The starting design was a 63-residue minibinder with two helices, set against an FeS cluster biogenesis domain-containing protein from Weissella. Every structure and every change in binding described here was calculated, and none was measured.

Target sequence: MEIIFSDKAKARIERDLMPGKVLVLDFDDGVGPFSDAATCTLDVSFNLLVVDPDELTKDFDTTITSNLGDVYIKEYAKNQMDEHMRMDLDKYLRFQLTSDSGMLDPNITLLVH

Starting binder sequence: DEEFKEDVNYFLYYVFKNNTIDYIKEARKAGSSEEAERIKKQYERDQKILMAVSREIARIYLN

Predicted starting complex, target first:
């Protein structure tokens, strides 16, 4: 299972991916330290995060490979993923996750901690 | 037709999203670990089917 970040997506993320930081692809289902607990509406989507490794909880026990290094995920988030994924950045600076199964998420936000 | 391809992409996305939202709602209502496991297994099977169907639809219509 892998993610290929486009050149534009890679360039944007590299601005914040400082040495010692890690990438997280968080399927925000309300579980984990990066969930938006203030949201009253049940909505599920991916967030892309740049964090310190010490912010990772036991929920983020799995990695997938990418052209930006390992990306941390919750293991069961694989139910929302495909074997070969691409992460693009559109003209509105929104990240889009796609695969052979089509669009997995059209609007992913990059969050830097 | 780029508009049609975009519509197909968003349709597939919303099908996956709604199935996942329904699962989370049902899992939160589970009264036992046995019920929660049954709900989880059904969801995992449904996601596999949706992913396989979506792959074929994407092959035909999204290139």
């Amino acid at each position: 299972m892998e993610i290929i970040f486009s050149d534009k997506a890679k360039a944007r993320i590299e601005r914040d991916l400082m040495p010692g930081k890690v990438l997280v692809l968080d399927f925000d289902d309300g579980v984990g330290p990066f969930s938006d607990a203030a949201t009253c509406t049940l909505d599920v989507s991916f967030n892309l995060l740049v964090v310190d490794p010490d912010e990772l909880t036991k929920d983020f026990d799995t990695t997938i490979t990418s052209n930006l290094g390992d990306v941390y995920i919750k293991e069961y988030a694989k139910n929302q993923m495909d074997e070969h994924m691409r992460m693009d950045l559109d003209k509105y600076l929104r990240f889009q996750l796609t695969s052979d199964s089509g669009m997995l998420d059209p609007n992913i936000t990059l969050l830097v901690h | 037709d780029e508009e049609f391809k975009e519509d197909v992409n968003y349709f597939l996305y919303y099908v996956f999203k709604n199935n996942t939202i329904d699962y989370i709602k049902e899992a939160r209502k589970a009264g036992s670990s046995e019920e929660a496991e049954r709900i989880k297994k059904q969801y995992e099977r449904d996601q596999k089917i949706l992913m396989a169907v979506s792959r074929e639809i994407a092959r035909i219509y999204l290139n």

The binder lay across a surface made largely of loops. On its first helix, N9, Y10 and Y13 covered the target loop from M103 to P106, with N9 hydrogen bonding to the M103 backbone. Further along, K17 formed a salt bridge with target D43, T20 rested against target F27 and V44 and hydrogen bonded to Q80, and I21 and K25 leaned on target L42. On the second helix, Y43 and Q47 engaged target N79 and Q80, while M51, S54 and A58 gathered around target S101, and R55 paired with target D82. Each variant was compared with its parent, the best design up to that point.

## Variant 1: N9E, K25P, L62M

These substitutions produced a predicted loss in binding. Binder N9 had bonded to the backbone of target M103, K25 had touched target L42, and L62 had grazed target G102. The variant could not be placed reliably, so its contacts were unknown. Proline lacks the amide hydrogen that a helix relies on, making K25P a plausible culprit.

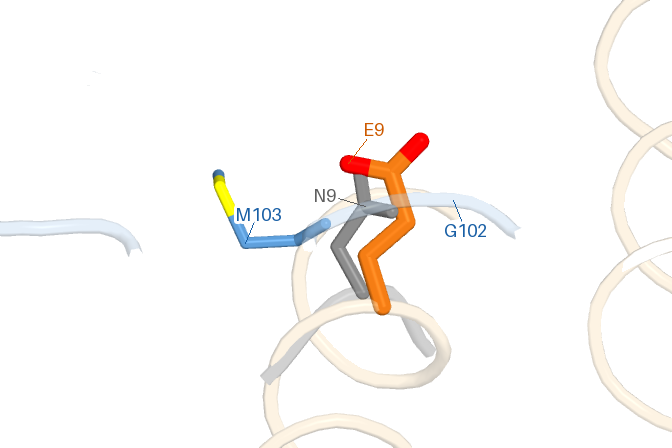
N9E near target G102 and M103, with the variant overlaid on the parent's pose, the old side chain gray, the new one orange and target residues blue. Only one of the repeated predictions is pictured each time, with dashes for its possible hydrogen bonds; only those that persist from model to model count as bonds in the text.

## Variant 2: F16R, I21N

Predicted binding was far stronger with this pair. Binder F16 had made no lasting contact, whereas R16 hydrogen bonded to the backbone of target M103. N21 exchanged the isoleucine's contact with target L42 for hydrogen bonds to target D43 and the V44 backbone. Binder Y10 also reached target M103, and K25 drew away from target L42. Exposed loop backbone offers polar groups that hydrophobic side chains cannot satisfy, which probably explained the gain, although neither substitution was tested alone. This variant became the parent.

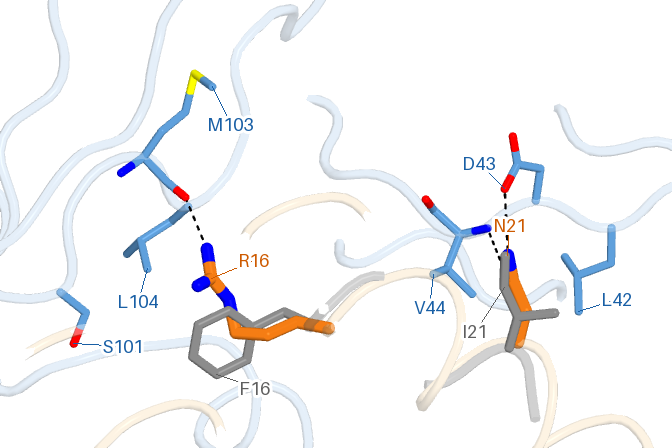
I21N and F16R with target L42, D43, V44, S101, M103 and L104.

## Variant 3: I24M, E44Q, R55K

The result was a large predicted loss. Binder M24 kept contact with target D29 but gave up L42, which binder R28 now touched. K55 lay against target D100 and S101 without the salt bridge to D82, suggesting that lysine lacked the reach or geometry of arginine. Binder Q44 lost a marginal contact with target N79, and Q47 lost its bond to that residue's backbone.

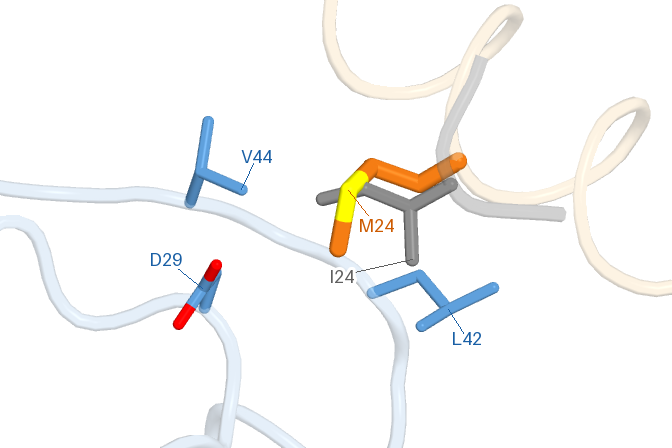
I24M with target D29, L42 and V44.

## Variant 4: Y13F, R16P, I24M

Binding was predicted to be much weaker, and no dependable complex emerged. In the parent, Y13 had covered target L104, D105 and P106, R16 had bonded to target M103, and I24 had met target D29 and L42. Proline at 16 removed a hydrogen bond donor and probably distorted the helix, so little could be concluded about the tyrosine's hydroxyl.

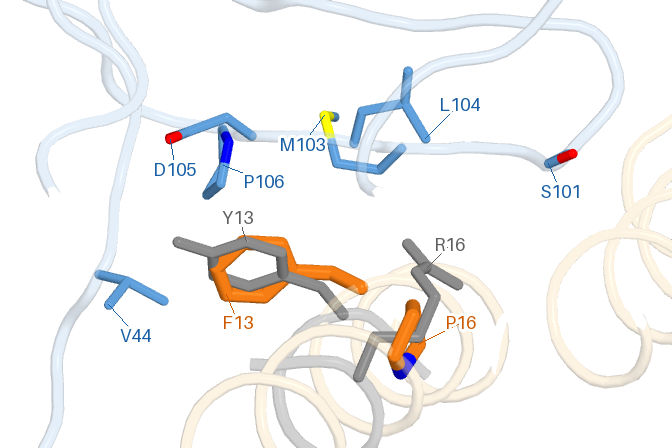
Y13F and R16P with target V44, S101 and M103 to P106.

## Variant 5: Y13H, N21L, E44D

A large predicted loss followed these changes. Binder H13 stayed against target D105 and P106 and hydrogen bonded to the L104 backbone. L21 touched target V44 but could not reproduce the asparagine's bonds to D43 and V44, a likely cost. Binder D44 remained peripheral. Target Q80 lost its bond with binder Q47 and gained one with T20, while binder K17 settled against target V44.

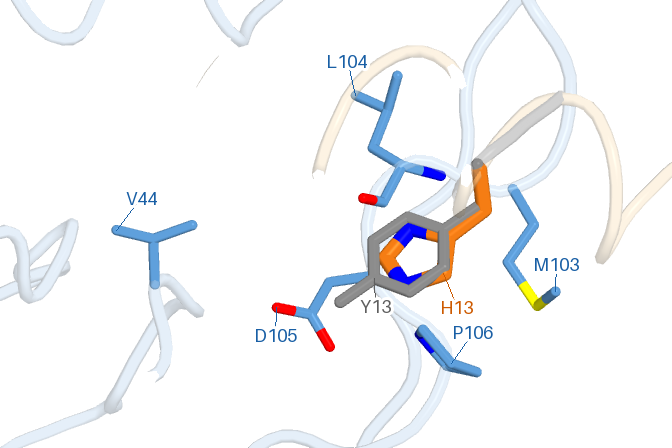
Y13H with target V44 and M103 to P106.

## Variant 6: R16Q, Q47K

Together these substitutions made predicted binding far weaker. The shorter binder Q16 no longer held the backbone of target M103, presumably because it could not span the gap. K47 still bonded to target Q80 but left N79. Binder Y13 replaced Y10 against target M103, and I24 slipped off target L42, so the disturbance extended along the first helix.

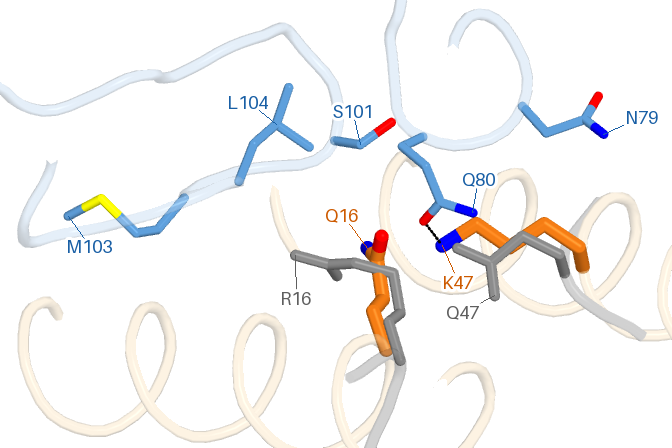
Q47K and R16Q with target N79, Q80, S101, M103 and L104.

## Variant 7: Y13K, R16W, T20Q

This combination brought a large predicted loss, and its position on the target was uncertain. It altered successive turns of the first helix, removing the ring that covered target L104 to P106, the arginine that bonded to target M103, and the compact threonine beside target F27 and V44. Any of these could have contributed.

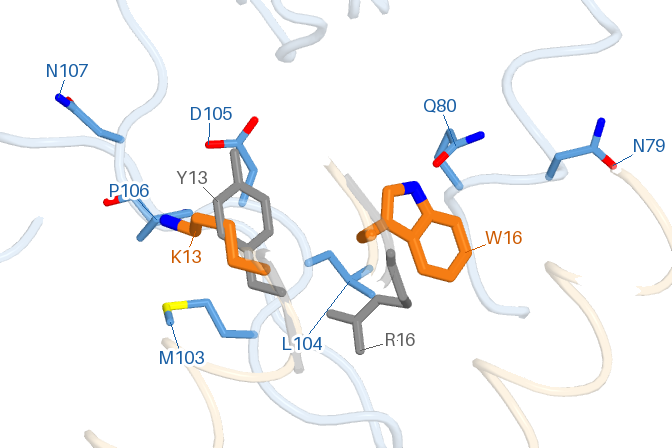
Y13K and R16W overlaid on the parent's pose, with target N79, Q80 and M103 to N107.

## Variant 8: N9L, Q47I

Predicted binding was essentially unchanged. Binder L9 only brushed target M103, where the asparagine had sat more closely. I47 lay against target N79 and Q80 without the glutamine's hydrogen bonds, and binder T20 picked up a bond to Q80. The polar contacts of Q47 therefore seemed replaceable. The parent was retained.

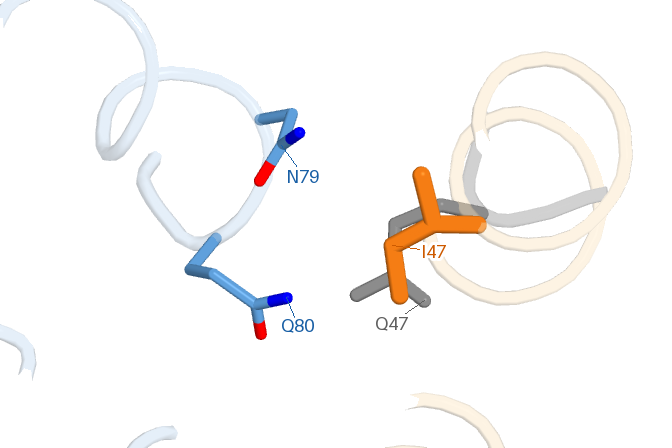
Q47I with target N79 and Q80.

## Variant 9: Y10W, Y13S, A58Y

The variant showed a large predicted loss and had no reliable placement. Binder Y10 and Y13 had together covered target M103 to P106. Serine would leave much of that surface bare, while tryptophan might not fit where tyrosine had. Binder A58, previously just within reach of target D100 to G102, also became much bulkier.

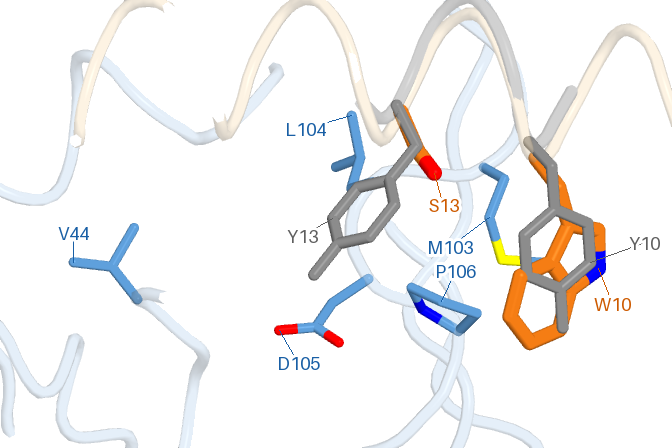
Y13S and Y10W with target V44 and M103 to P106.

## Variant 10: N9S, N21T, M51Q

Here predicted binding was much weaker. Binder T21 touched target L42 but lacked the bonds to D43 and V44, suggesting that polarity alone could not replace asparagine's amide. S9 only grazed target M103, and Q51 remained loosely placed while losing a faint contact with target L104. Binder K25 returned to target L42, and Q47 released the backbone of target N79.

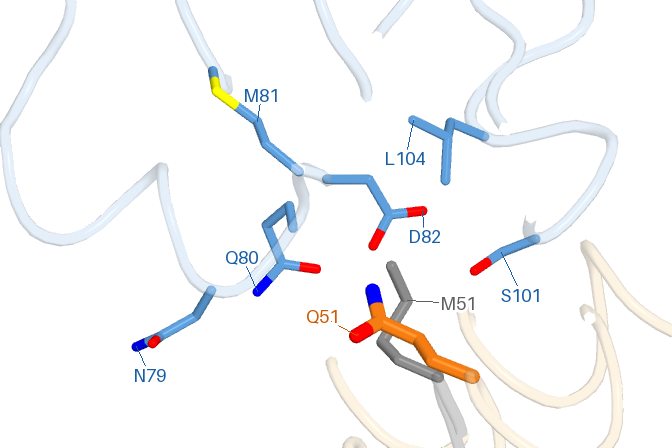
M51Q with target N79 to D82, S101 and L104.

## Variant 11: R28Y, M51H, A58Y

These substitutions gave a predicted loss. Binder H51 touched target Q80 and bonded to the N79 backbone, while Q47 lost its own bond there. Y58 settled against target S101 and G102, and Y28 lacked the arginine's slight contacts with target D29, T39 and L42. With the new rings at 51 and 58 both engaged, the contacts did not readily explain the loss.

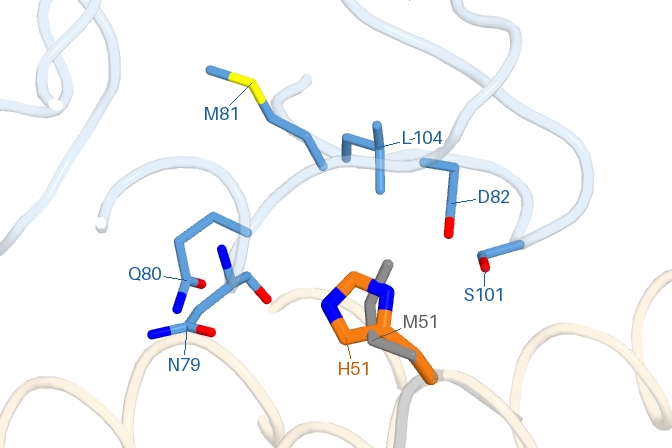
M51H with target N79 to D82, S101 and L104.

## Variant 12: Y13E, A58G

The pair caused a large predicted loss, leaving the binding arrangement unresolved. Glutamate replaced the binder's ring over target L104 to P106 and would have brought a negative charge close to D105. Binder A58 had made only faint contacts, so Y13E was the likelier cause, although glycine could also have loosened the second helix.

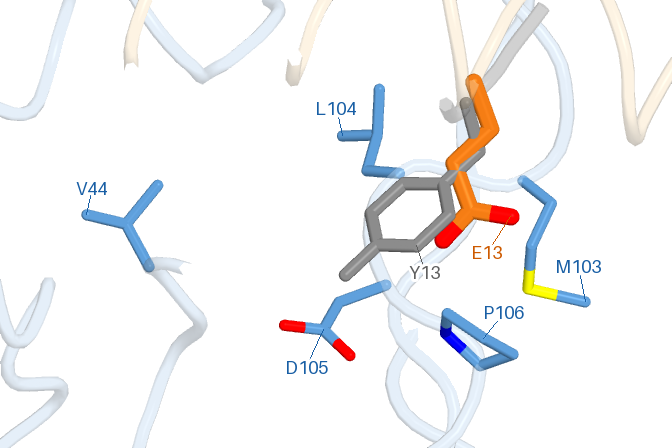
Y13E with target V44 and M103 to P106.

## Variant 13: N9Y, Y10D, R55N

Far weaker binding was predicted, with no trustworthy model of the complex. Binder N9 and Y10 had rested on target M103, Y10 had also met P106, and R55 had paired with target D82. Aspartate would be a poor cover for methionine and proline, and asparagine could not form the salt bridge, so both helices probably lost support.

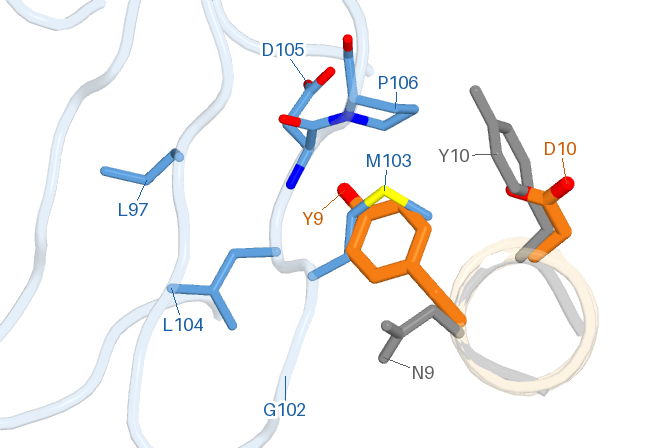
N9Y and Y10D overlaid on the parent's pose, with target L97 and G102 to P106.

## Variant 14: I24V, K29A, I39L

This set produced a predicted gain. The smaller binder V24 kept contact with target L42 and withdrew from target D29, whose backbone now hydrogen bonded to binder R28. N21 also nestled against target V44. Binder positions 29 and 39 had no lasting target contact before or after. Valine may have made room for the arginine, though effects of the other substitutions on the binder's fold could not be excluded. The variant became the new parent.

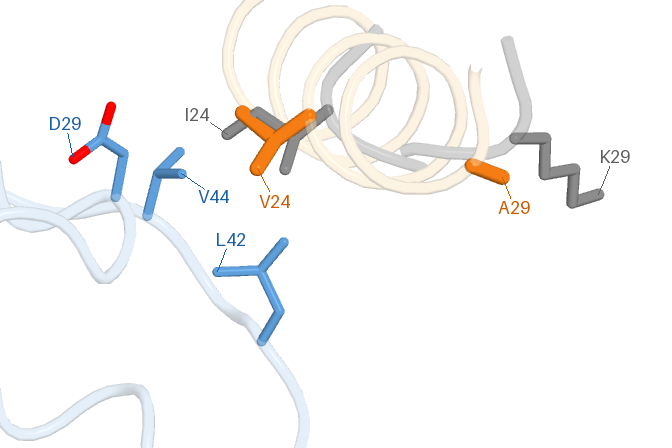
I24V and K29A with target D29, L42 and V44.

## Variant 15: E6P, K25F, R55K

A large predicted loss accompanied these substitutions, and the binder could not be positioned with confidence. Its E6 and K25 had only skimmed target M103 and L42, respectively. Proline may have disrupted the first helix, and lysine at 55 had already failed to retain the salt bridge to target D82 in variant 3.

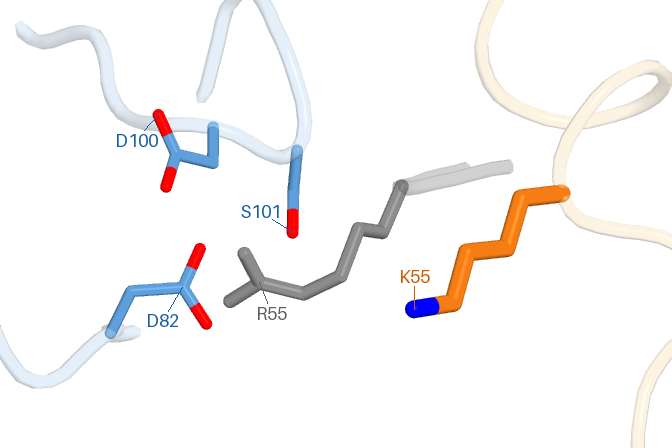
R55K overlaid on the parent's pose, with target D82, D100 and S101.

## Variant 16: V15A, Q47M

There was no appreciable change in predicted binding. Binder position 15 stayed clear of the target, and M47 traded hydrogen bonds for glancing contact with target N79 and Q80. As in variant 8, binder T20 bonded to target Q80, perhaps compensating. Binder Y13 and R55 gained contact with target M103 and S101, respectively, while N21 sat less closely against target V44. The parent was kept.

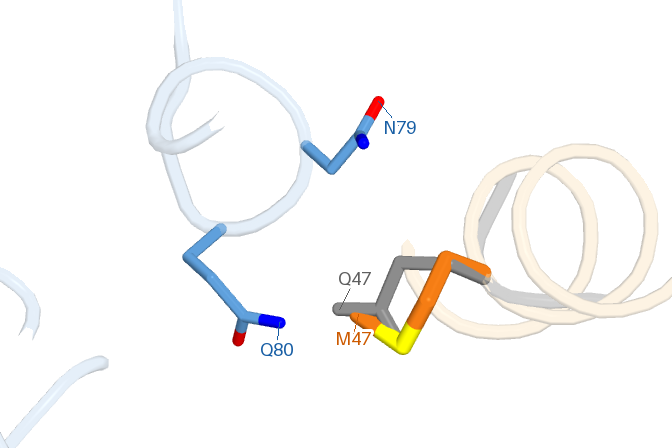
Q47M with target N79 and Q80.

## Variant 17: E6R, N21L, S54D

Predicted binding was weaker for this variant. Binder L21 lay against target L42 and V44, again forfeiting the hydrogen bonds to D43 and V44. D54 loosened contact with target S101, possibly because of repulsion from neighbouring D100, and binder R6 lost a faint contact with target M103. Nonpolar contact at 21 again seemed a poor exchange.

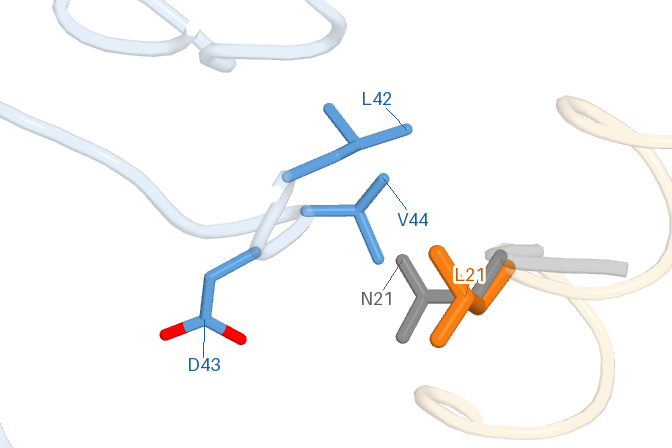
N21L with target L42, D43 and V44.

## Variant 18: N9D, Y13L

The outcome was a large predicted loss, without a credible bound structure. Aspartate removed the side-chain donor with which binder N9 could bond to the target M103 backbone, and leucine replaced the flat ring over target L104 to P106. Since N9L had been tolerated in variant 8, the missing ring or the added negative charge was the more likely cause.

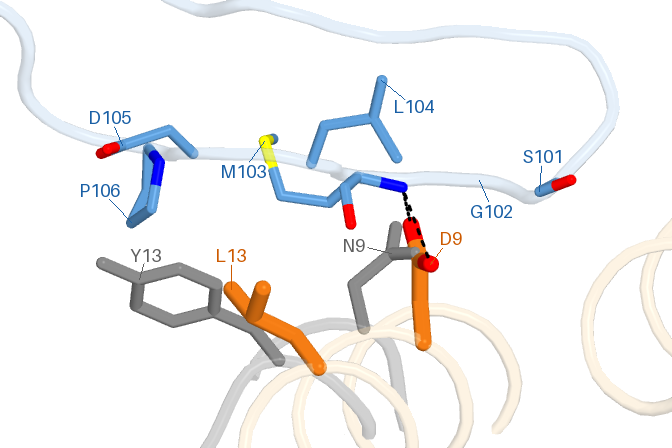
Y13L and N9D with target S101 to P106.

## The final design and what the target favored

The best design was variant 14, which carried F16R, I21N, I24V, K29A and I39L. Its interface was modelled with confidence, and its predicted binding was far stronger than that of the starting design.

Final binder sequence: DEEFKEDVNYFLYYVRKNNTNDYVKEARAAGSSEEAERLKKQYERDQKILMAVSREIARIYLN

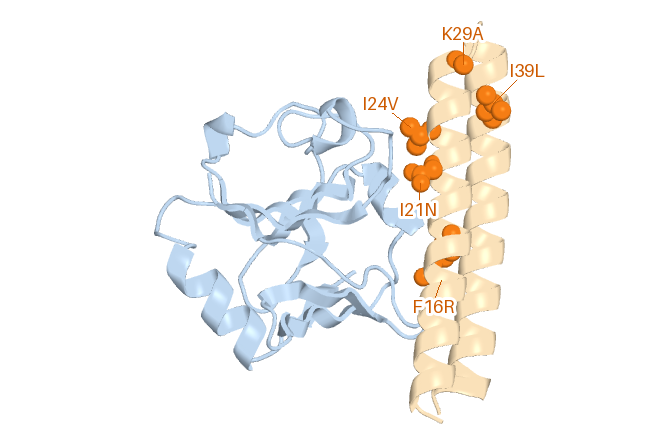
The final complex, with the target pale blue, the binder pale orange and side chains that differ from the start shown as orange spheres.

The predictions favored a first helix that combined aromatic cover with hydrogen bonds to loop backbone. Binder Y10 and Y13 covered target M103 to P106, and R16 reached the M103 backbone. Every variant that replaced one of these three residues had a large predicted loss, though always alongside other substitutions. At target D43 and V44, the preferred arrangement was a positive charge from binder K17 and an amide from N21, rather than leucine or threonine at 21. Compact residues at binder positions 20 and 24 suited target F27, V44 and L42, with R28 reaching the backbone of target D29.

On the second helix, the predictions favored keeping arginine at 55 opposite target D82, serine at 54 beside target S101, and methionine at 51 against target L104. Binder position 47 was more permissive, accepting isoleucine or methionine, and position 9 tolerated leucine. The changes to avoid, as far as these combined substitutions could show, were prolines in the first helix, acidic residues facing the target's D100 to P106 loop, and loss of the tyrosines or polar side chains that held the first helix against the target.